# Editing a nanobody against a putative transcriptional regulator from Actinomycetota

Target sequence: MPRRVIAGRPVGELEAEVLRRLWTISAPVTGKQLQAQFADRALAYTTLMTVLARLVGKGLVERVPDGRVMRFRAAGDPDELTAQAIGQLLASARDPRAVLAHLVEDIDDPALAADLAAILDRARRT

Starting nanobody, numbered sequentially along the chain: QVQLQESGGGLVQPGGSLRLSCAASGTIVSELVLGWYRQAPGKERELVASIDNEGNIGYAESVEGRFTISRDNVKNTLYLQMNSLKPEDTAMYYCRDIFGESWGQGTQVTVSS

Backbone model:
Amino acid sequence: MPRRVIAGRPVGELEAEVLRRLWTISAPVTGKQLQAQFADRALAYTTLMTVLARLVGKGLVERVPDGRVMRFRAAGDPDELTAQAIGQLLASARDPRAVLAHLVEDIDDPALAADLAAILDRARRT
Amino acid sequence: QVQLQESGGGLVQPGGSLRLSCAASGTIVSELVLGWYRQAPGKERELVASIDNEGNIGYAESVEGRFTISRDNVKNTLYLQMNSLKPEDTAMYYCRDIFGESWGQGTQVTVSS
């Protein structure tokens, strides 16, 4: 049972780990280069290819052809993807306003709460 | 646009061998990340052998040492040589661009128990 959701998509533990490593790498990498980053796990290449194909199908990884070599990178800005997923969950919620109220009530970080207020004020002026 | 056609399946006794073929059109096999998948009754499709653009090859643990993936760029064909076949290898076998979206009809391999 997947315990993680990234960008509104359920992902397995290994899928999340692959995506996390791709996020930390600024340049697109080959499957072999990516496999090398899992030396501590002895990850089989077919397993990595299966995971990459699933992540590509979910829109979380992009293929970047480079001549005869295929490279991979994480799709988009992780924070933007997370925001899109939250928006989708809100759109499908029984009571989106109640969901938002619960999220706001759970904010423990005063700096985040202040930033949210500023962000909302900016959005209202547009 | 890319078309991959499987062939070479059949009925074989345990310990026997088969060679599956995957003829490609609309592309060159060396430009794809290709794999052989299998689907046994009641199970999900499983990637059992892969070959990438650079020629790096991988196998699932259940077939390593018994199956060999290869490609022939002159014939534009992907192969799966299956040796020491076991009843648990019975499945529909598919070749596929691993990052593609469509599946062929597959070729049936049946290993009698």

All structures and binding effects described here were predicted by computation, not measured.

## N56K + F99L

Compared with the starting design, the first incumbent, N56K + F99L was predicted to bind far more weakly. No reliable complex emerged. Originally, the binder's Asn56 in CDR2 had rested against target Lys32, and its Phe99 in CDR3 against target Leu52, Ala53, Val56, Arg63 and Phe72. Lysine may have been repelled by Lys32, and leucine may have underfilled the largely hydrophobic patch.

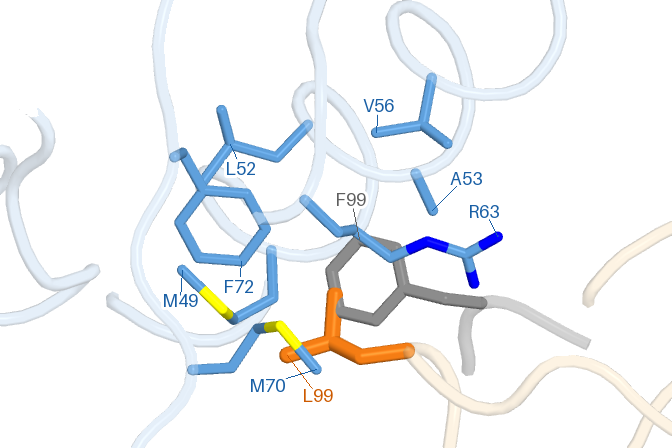
F99L near target Leu52, Val56 and Phe72, with the old side chain gray, the new one orange and target residues blue. The close-ups each come from a single predicted structure, whose polar contacts are dashed; the text goes by what most predictions agree on, which may be fewer bonds.

## D52E + Y59F

For the D52E + Y59F variant, predicted binding strength fell. In CDR2, Glu52 kept the hydrogen bond that Asp52 had made to target Tyr45 and added packing against Tyr45 and Met49, while position 59 remained peripheral. The binder's backbone gained hydrogen bonds to target Lys32 and Thr46, but its Phe99 lost target Leu52. The longer acid may have shifted the binder unfavorably.

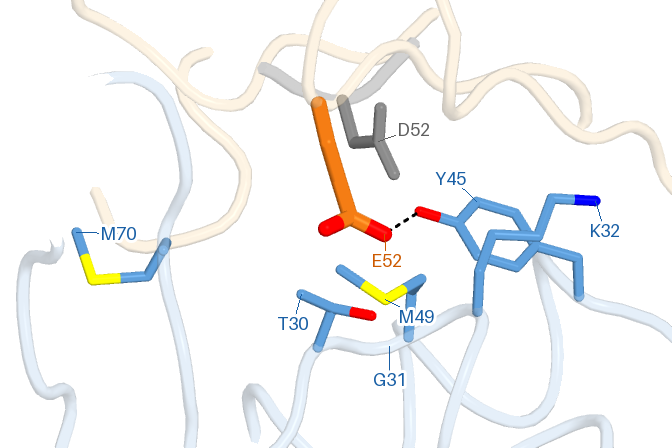
D52E with target Lys32, Tyr45 and Met49.

## N53Q

The N53Q variant was expected to bind about as strongly as the incumbent. Asn53 in CDR2 had only grazed target Arg68, Val69 and Met70. The longer glutamine settled against Arg68, apparently to little benefit, and the edit was not kept.

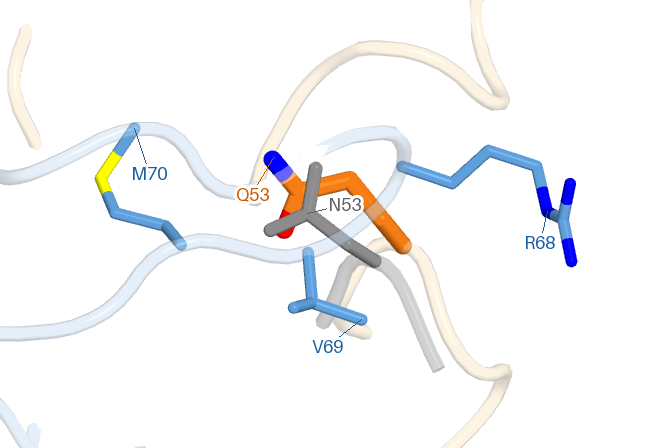
N53Q with target Arg68, Val69 and Met70.

## S30Y + S50R

Against the incumbent, S30Y + S50R was predicted to be far worse, and its pose was unresolved. Ser30 in CDR1 had made no consistent contact, whereas Ser50 in CDR2 had lain just within reach of target Tyr45, Thr46 and Met49. A long, charged arginine plausibly crowded that space, although the tyrosine could also have contributed.

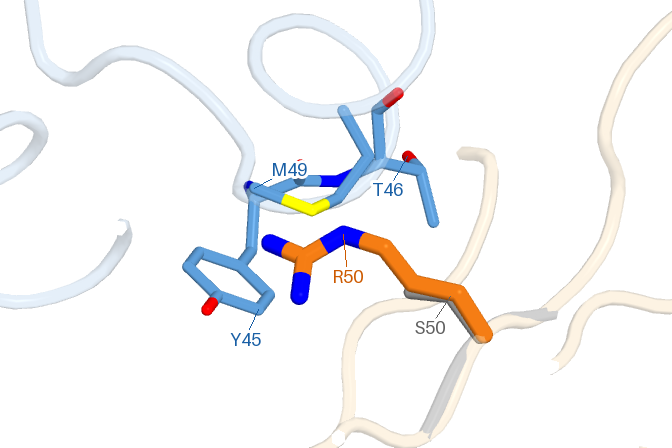
S50R laid onto the earlier design's pose, with target Tyr45, Thr46 and Met49.

## N56Q

For the N56Q variant, computed binding weakened. The binder's Gln56 still met target Lys32, as asparagine had, and also reached Tyr45. These contacts did not explain the decline, but the result suggested that the shorter amide fitted better.

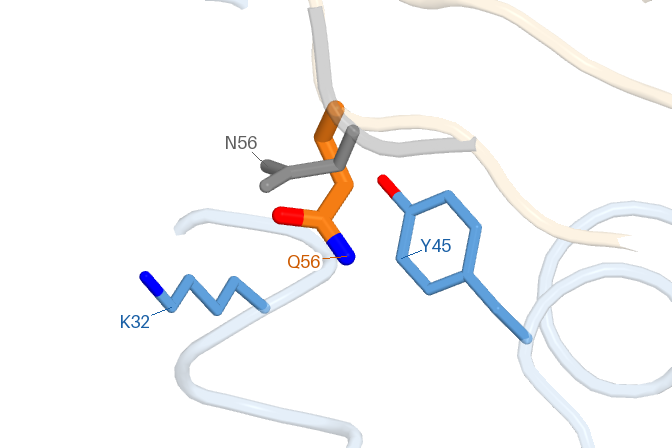
N56Q with target Lys32 and Tyr45.

## G58L + F99V

The G58L + F99V variant was expected to bind far less strongly. It could not be placed reliably on the target. Gly58 in CDR2 had skimmed target Tyr45 and Thr46, perhaps leaving no room for leucine, while valine offered much less surface than the binder's Phe99 to the patch around target Val56.

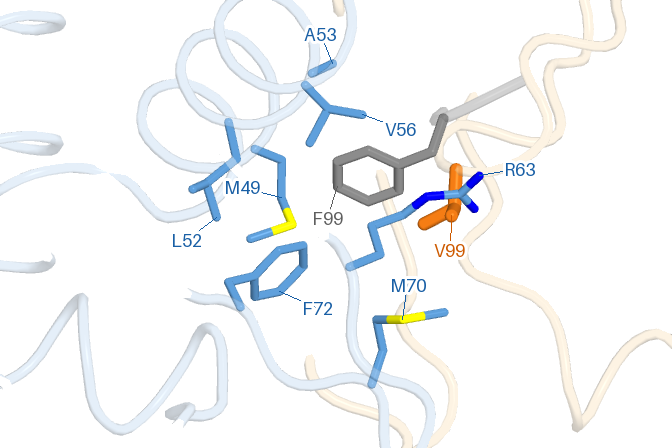
F99V laid onto the earlier design's pose, with target Leu52, Val56 and Phe72.

## S50G + D52Y

Relative to the incumbent, S50G + D52Y was predicted to be much poorer, with no dependable binding geometry. Glycine removed the binder's small side chain near target Thr46, and a bulky ring replaced the carboxylate that had bonded to target Tyr45. Either change could have unsettled CDR2.

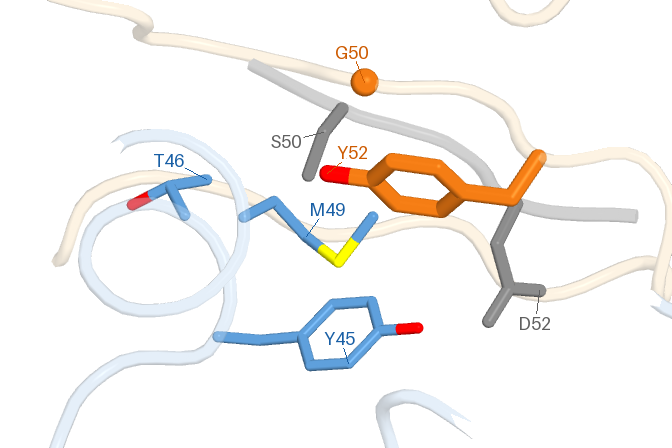
S50G + D52Y with target Tyr45, Thr46 and Met49.

## I57L

For the I57L variant, predicted binding strength grew, and it became the incumbent. Ile57 in CDR2 had lacked a stable target contact, and Leu57 only brushed target Tyr45. So faint a contact hardly explained the gain. Moving the side chain's branch away from the backbone may have eased the loop's conformation.

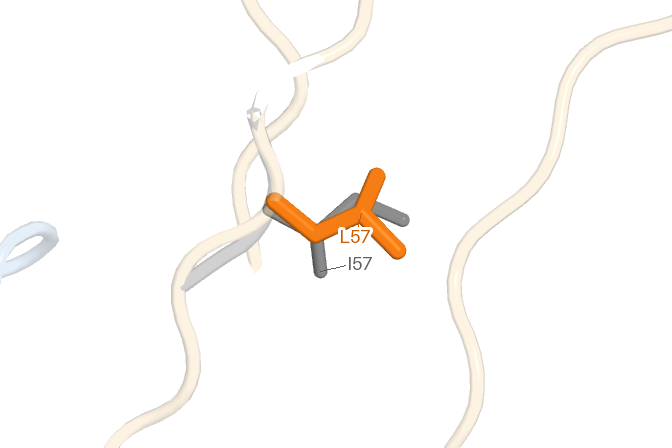
I57L, with no target residue close enough to be drawn.

## V33I + N53Q

The V33I + N53Q variant was expected to bind more strongly, and both edits were carried forward. In CDR1, Val33 had grazed target Met49, whereas the larger Ile33 leaned on Met70. The binder's Gln53 replaced marginal contacts with hydrogen bonds to the backbone of target Arg68 and Met70, and packed against Arg68 and Val69. Binder Phe99 also gained target Met49. Because N53Q alone had been neutral in an earlier background, the benefit may have come from isoleucine or from the combination.

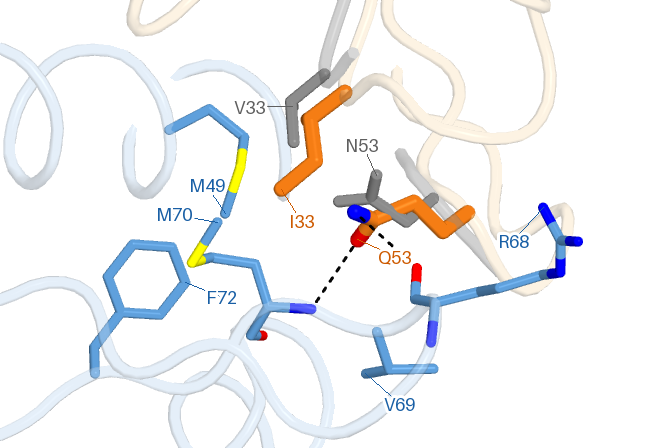
V33I + N53Q with target Met49, Arg68, Val69 and Met70.

## L57F + G58D

Against the new incumbent, L57F + G58D was predicted to be far worse. Its placement was uncertain. Both CDR2 positions had been at the edge of contact with target Tyr45, and Gly58 also with Thr46. As with G58L, any side chain replacing glycine may have crowded the interface, though phenylalanine's share remained unknown.

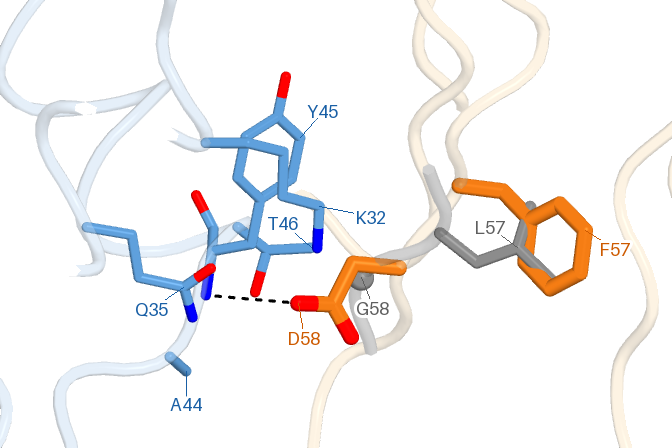
L57F + G58D with target Ala44, Tyr45 and Thr46.

## Q53D + F99W

For the Q53D + F99W variant, computed binding dropped sharply, and no credible pose remained. Aspartate was shorter than the binder's Gln53 and could not donate its hydrogen bonds to the target backbone. Tryptophan may also have been too large for the site Phe99 had occupied between target Met49 and Phe72.

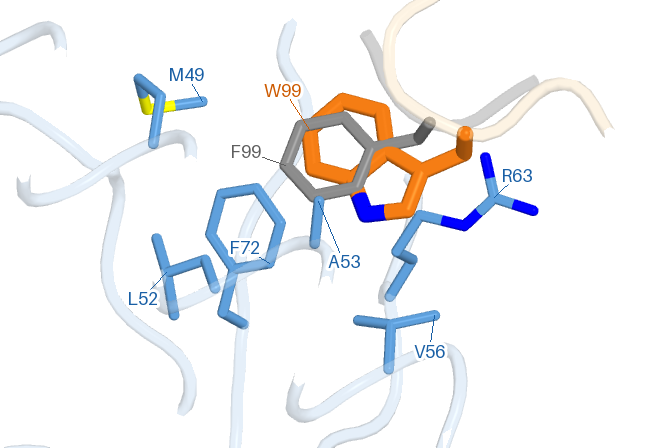
F99W with target Met49, Val56, Arg63 and Phe72.

## S50T + I98V

The S50T + I98V variant was expected to bind more strongly, and it replaced the incumbent. Where the binder's Ser50 had made only glancing contacts, threonine, with its extra methyl group, sat against target Thr46. In CDR3, Val98 preserved isoleucine's contact with target Met49, which binder Ile33 now reached too. Together these small volume changes probably improved the fit.

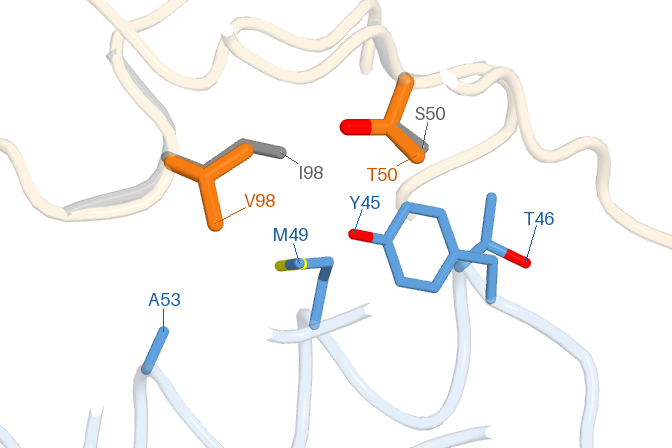
S50T + I98V with target Tyr45, Thr46 and Met49.

## D52V

Compared with the incumbent, D52V was predicted to be far worse. The binder's Asp52 had hydrogen-bonded to and lain against target Tyr45, but valine merely grazed Arg68. Binder Thr50 slipped from target Thr46 to Tyr45, and binder Gln53 and Glu54 both lost target Val69. New contacts from binder Glu31 and Ile33 to target Met70 did not compensate. This single edit suggested that the aspartate held CDR2 in register.

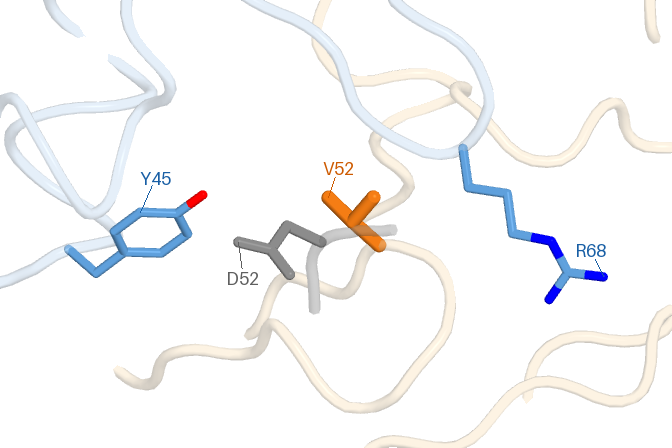
D52V with target Tyr45 and Arg68.

## L57P + V98W

For the L57P + V98W variant, predicted binding strength shrank greatly, and the complex was poorly defined. The binder's Leu57 had scarcely met target Tyr45, but proline could have distorted the CDR2 backbone. Tryptophan may have overfilled the space where binder Val98 had rested on target Met49.

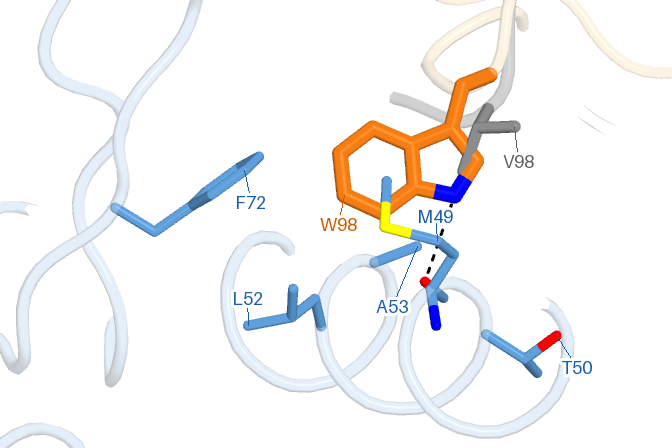
V98W with target Met49, Thr50 and Ala53.

## I33N + F99W

The I33N + F99W variant was expected to bind far less strongly. It yielded no trustworthy pose. The binder's Ile33 and Phe99 had both pressed against target Met49. A polar amide was probably ill suited to that nonpolar surface, and the larger ring may again have been a burden.

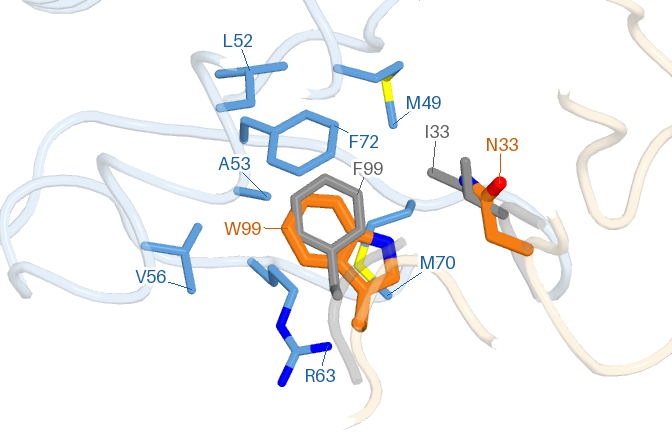
I33N + F99W with target Met49, Val56, Met70 and Phe72.

## N56M + F99Y

Against the incumbent, N56M + F99Y was predicted to be much weaker, without a settled pose. Methionine replaced the binder's short amide beside target Lys32, and tyrosine added a hydroxyl to the ring facing target Leu52, Val56 and Phe72. Burying that hydroxyl may have been costly, but the two effects could not be separated.

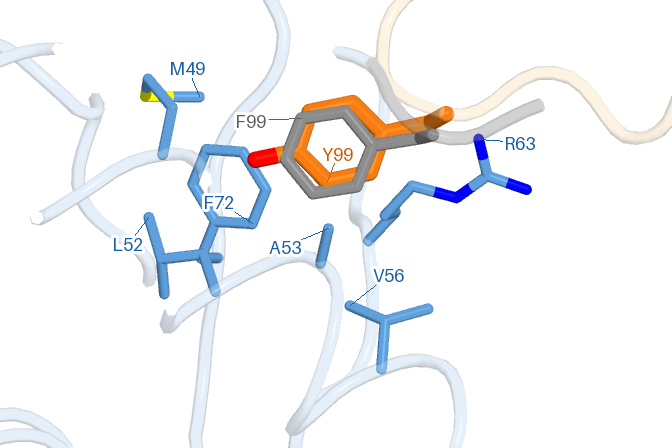
F99Y with target Leu52, Val56, Arg63 and Phe72.

## The final design

The best design carried V33I + S50T + N53Q + I57L + I98V. It was predicted to bind far better than the starting nanobody, through a confidently modelled interface.

Final sequence: QVQLQESGGGLVQPGGSLRLSCAASGTIVSELILGWYRQAPGKERELVATIDQEGNLGYAESVEGRFTISRDNVKNTLYLQMNSLKPEDTAMYYCRDVFGESWGQGTQVTVSS

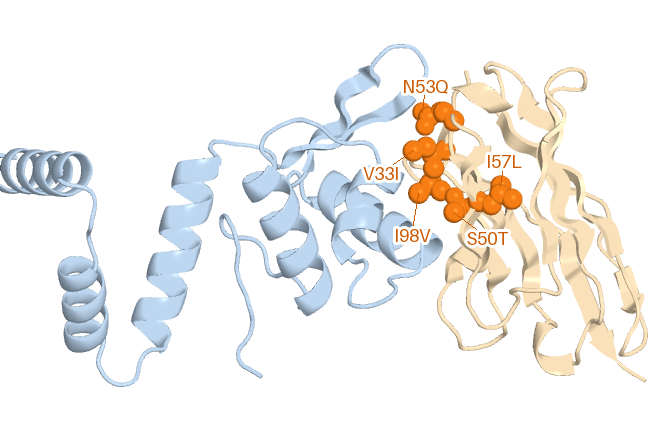
The whole final complex, with the target pale blue, the binder pale orange and side chains that differ from the start as orange spheres.

## What this target wants from a binder

The predictions favored compact hydrophobic side chains against the target's helical face: binder Ile33 and Val98 on Met49, and binder Thr50 and framework Leu47 on Thr46. Binder Phe99 covered target Met49, Leu52, Ala53, Val56, Arg63 and Phe72. Every variant replacing it fared far worse, although each carried a second edit.

Polar contacts called for the right reach. Binder Asp52 bonded to target Tyr45, and binder Asn56 outperformed glutamine beside target Lys32. Binder Gln53 bonded to the backbone of target Arg68, binder Glu31 formed a salt bridge with that arginine, and binder Glu54 rested on target Val69. At binder position 57, leucine was preferred to isoleucine despite little contact.

The predictions argued most directly against removing the carboxylate at binder position 52 or lengthening the amide at 56. Paired edits also cautioned against replacing the binder's Phe99 or Gly58, adding bulk at 50 or 98, or making 33 polar. Conservative changes of shape were favored, and extra contacts alone did not ensure stronger predicted binding.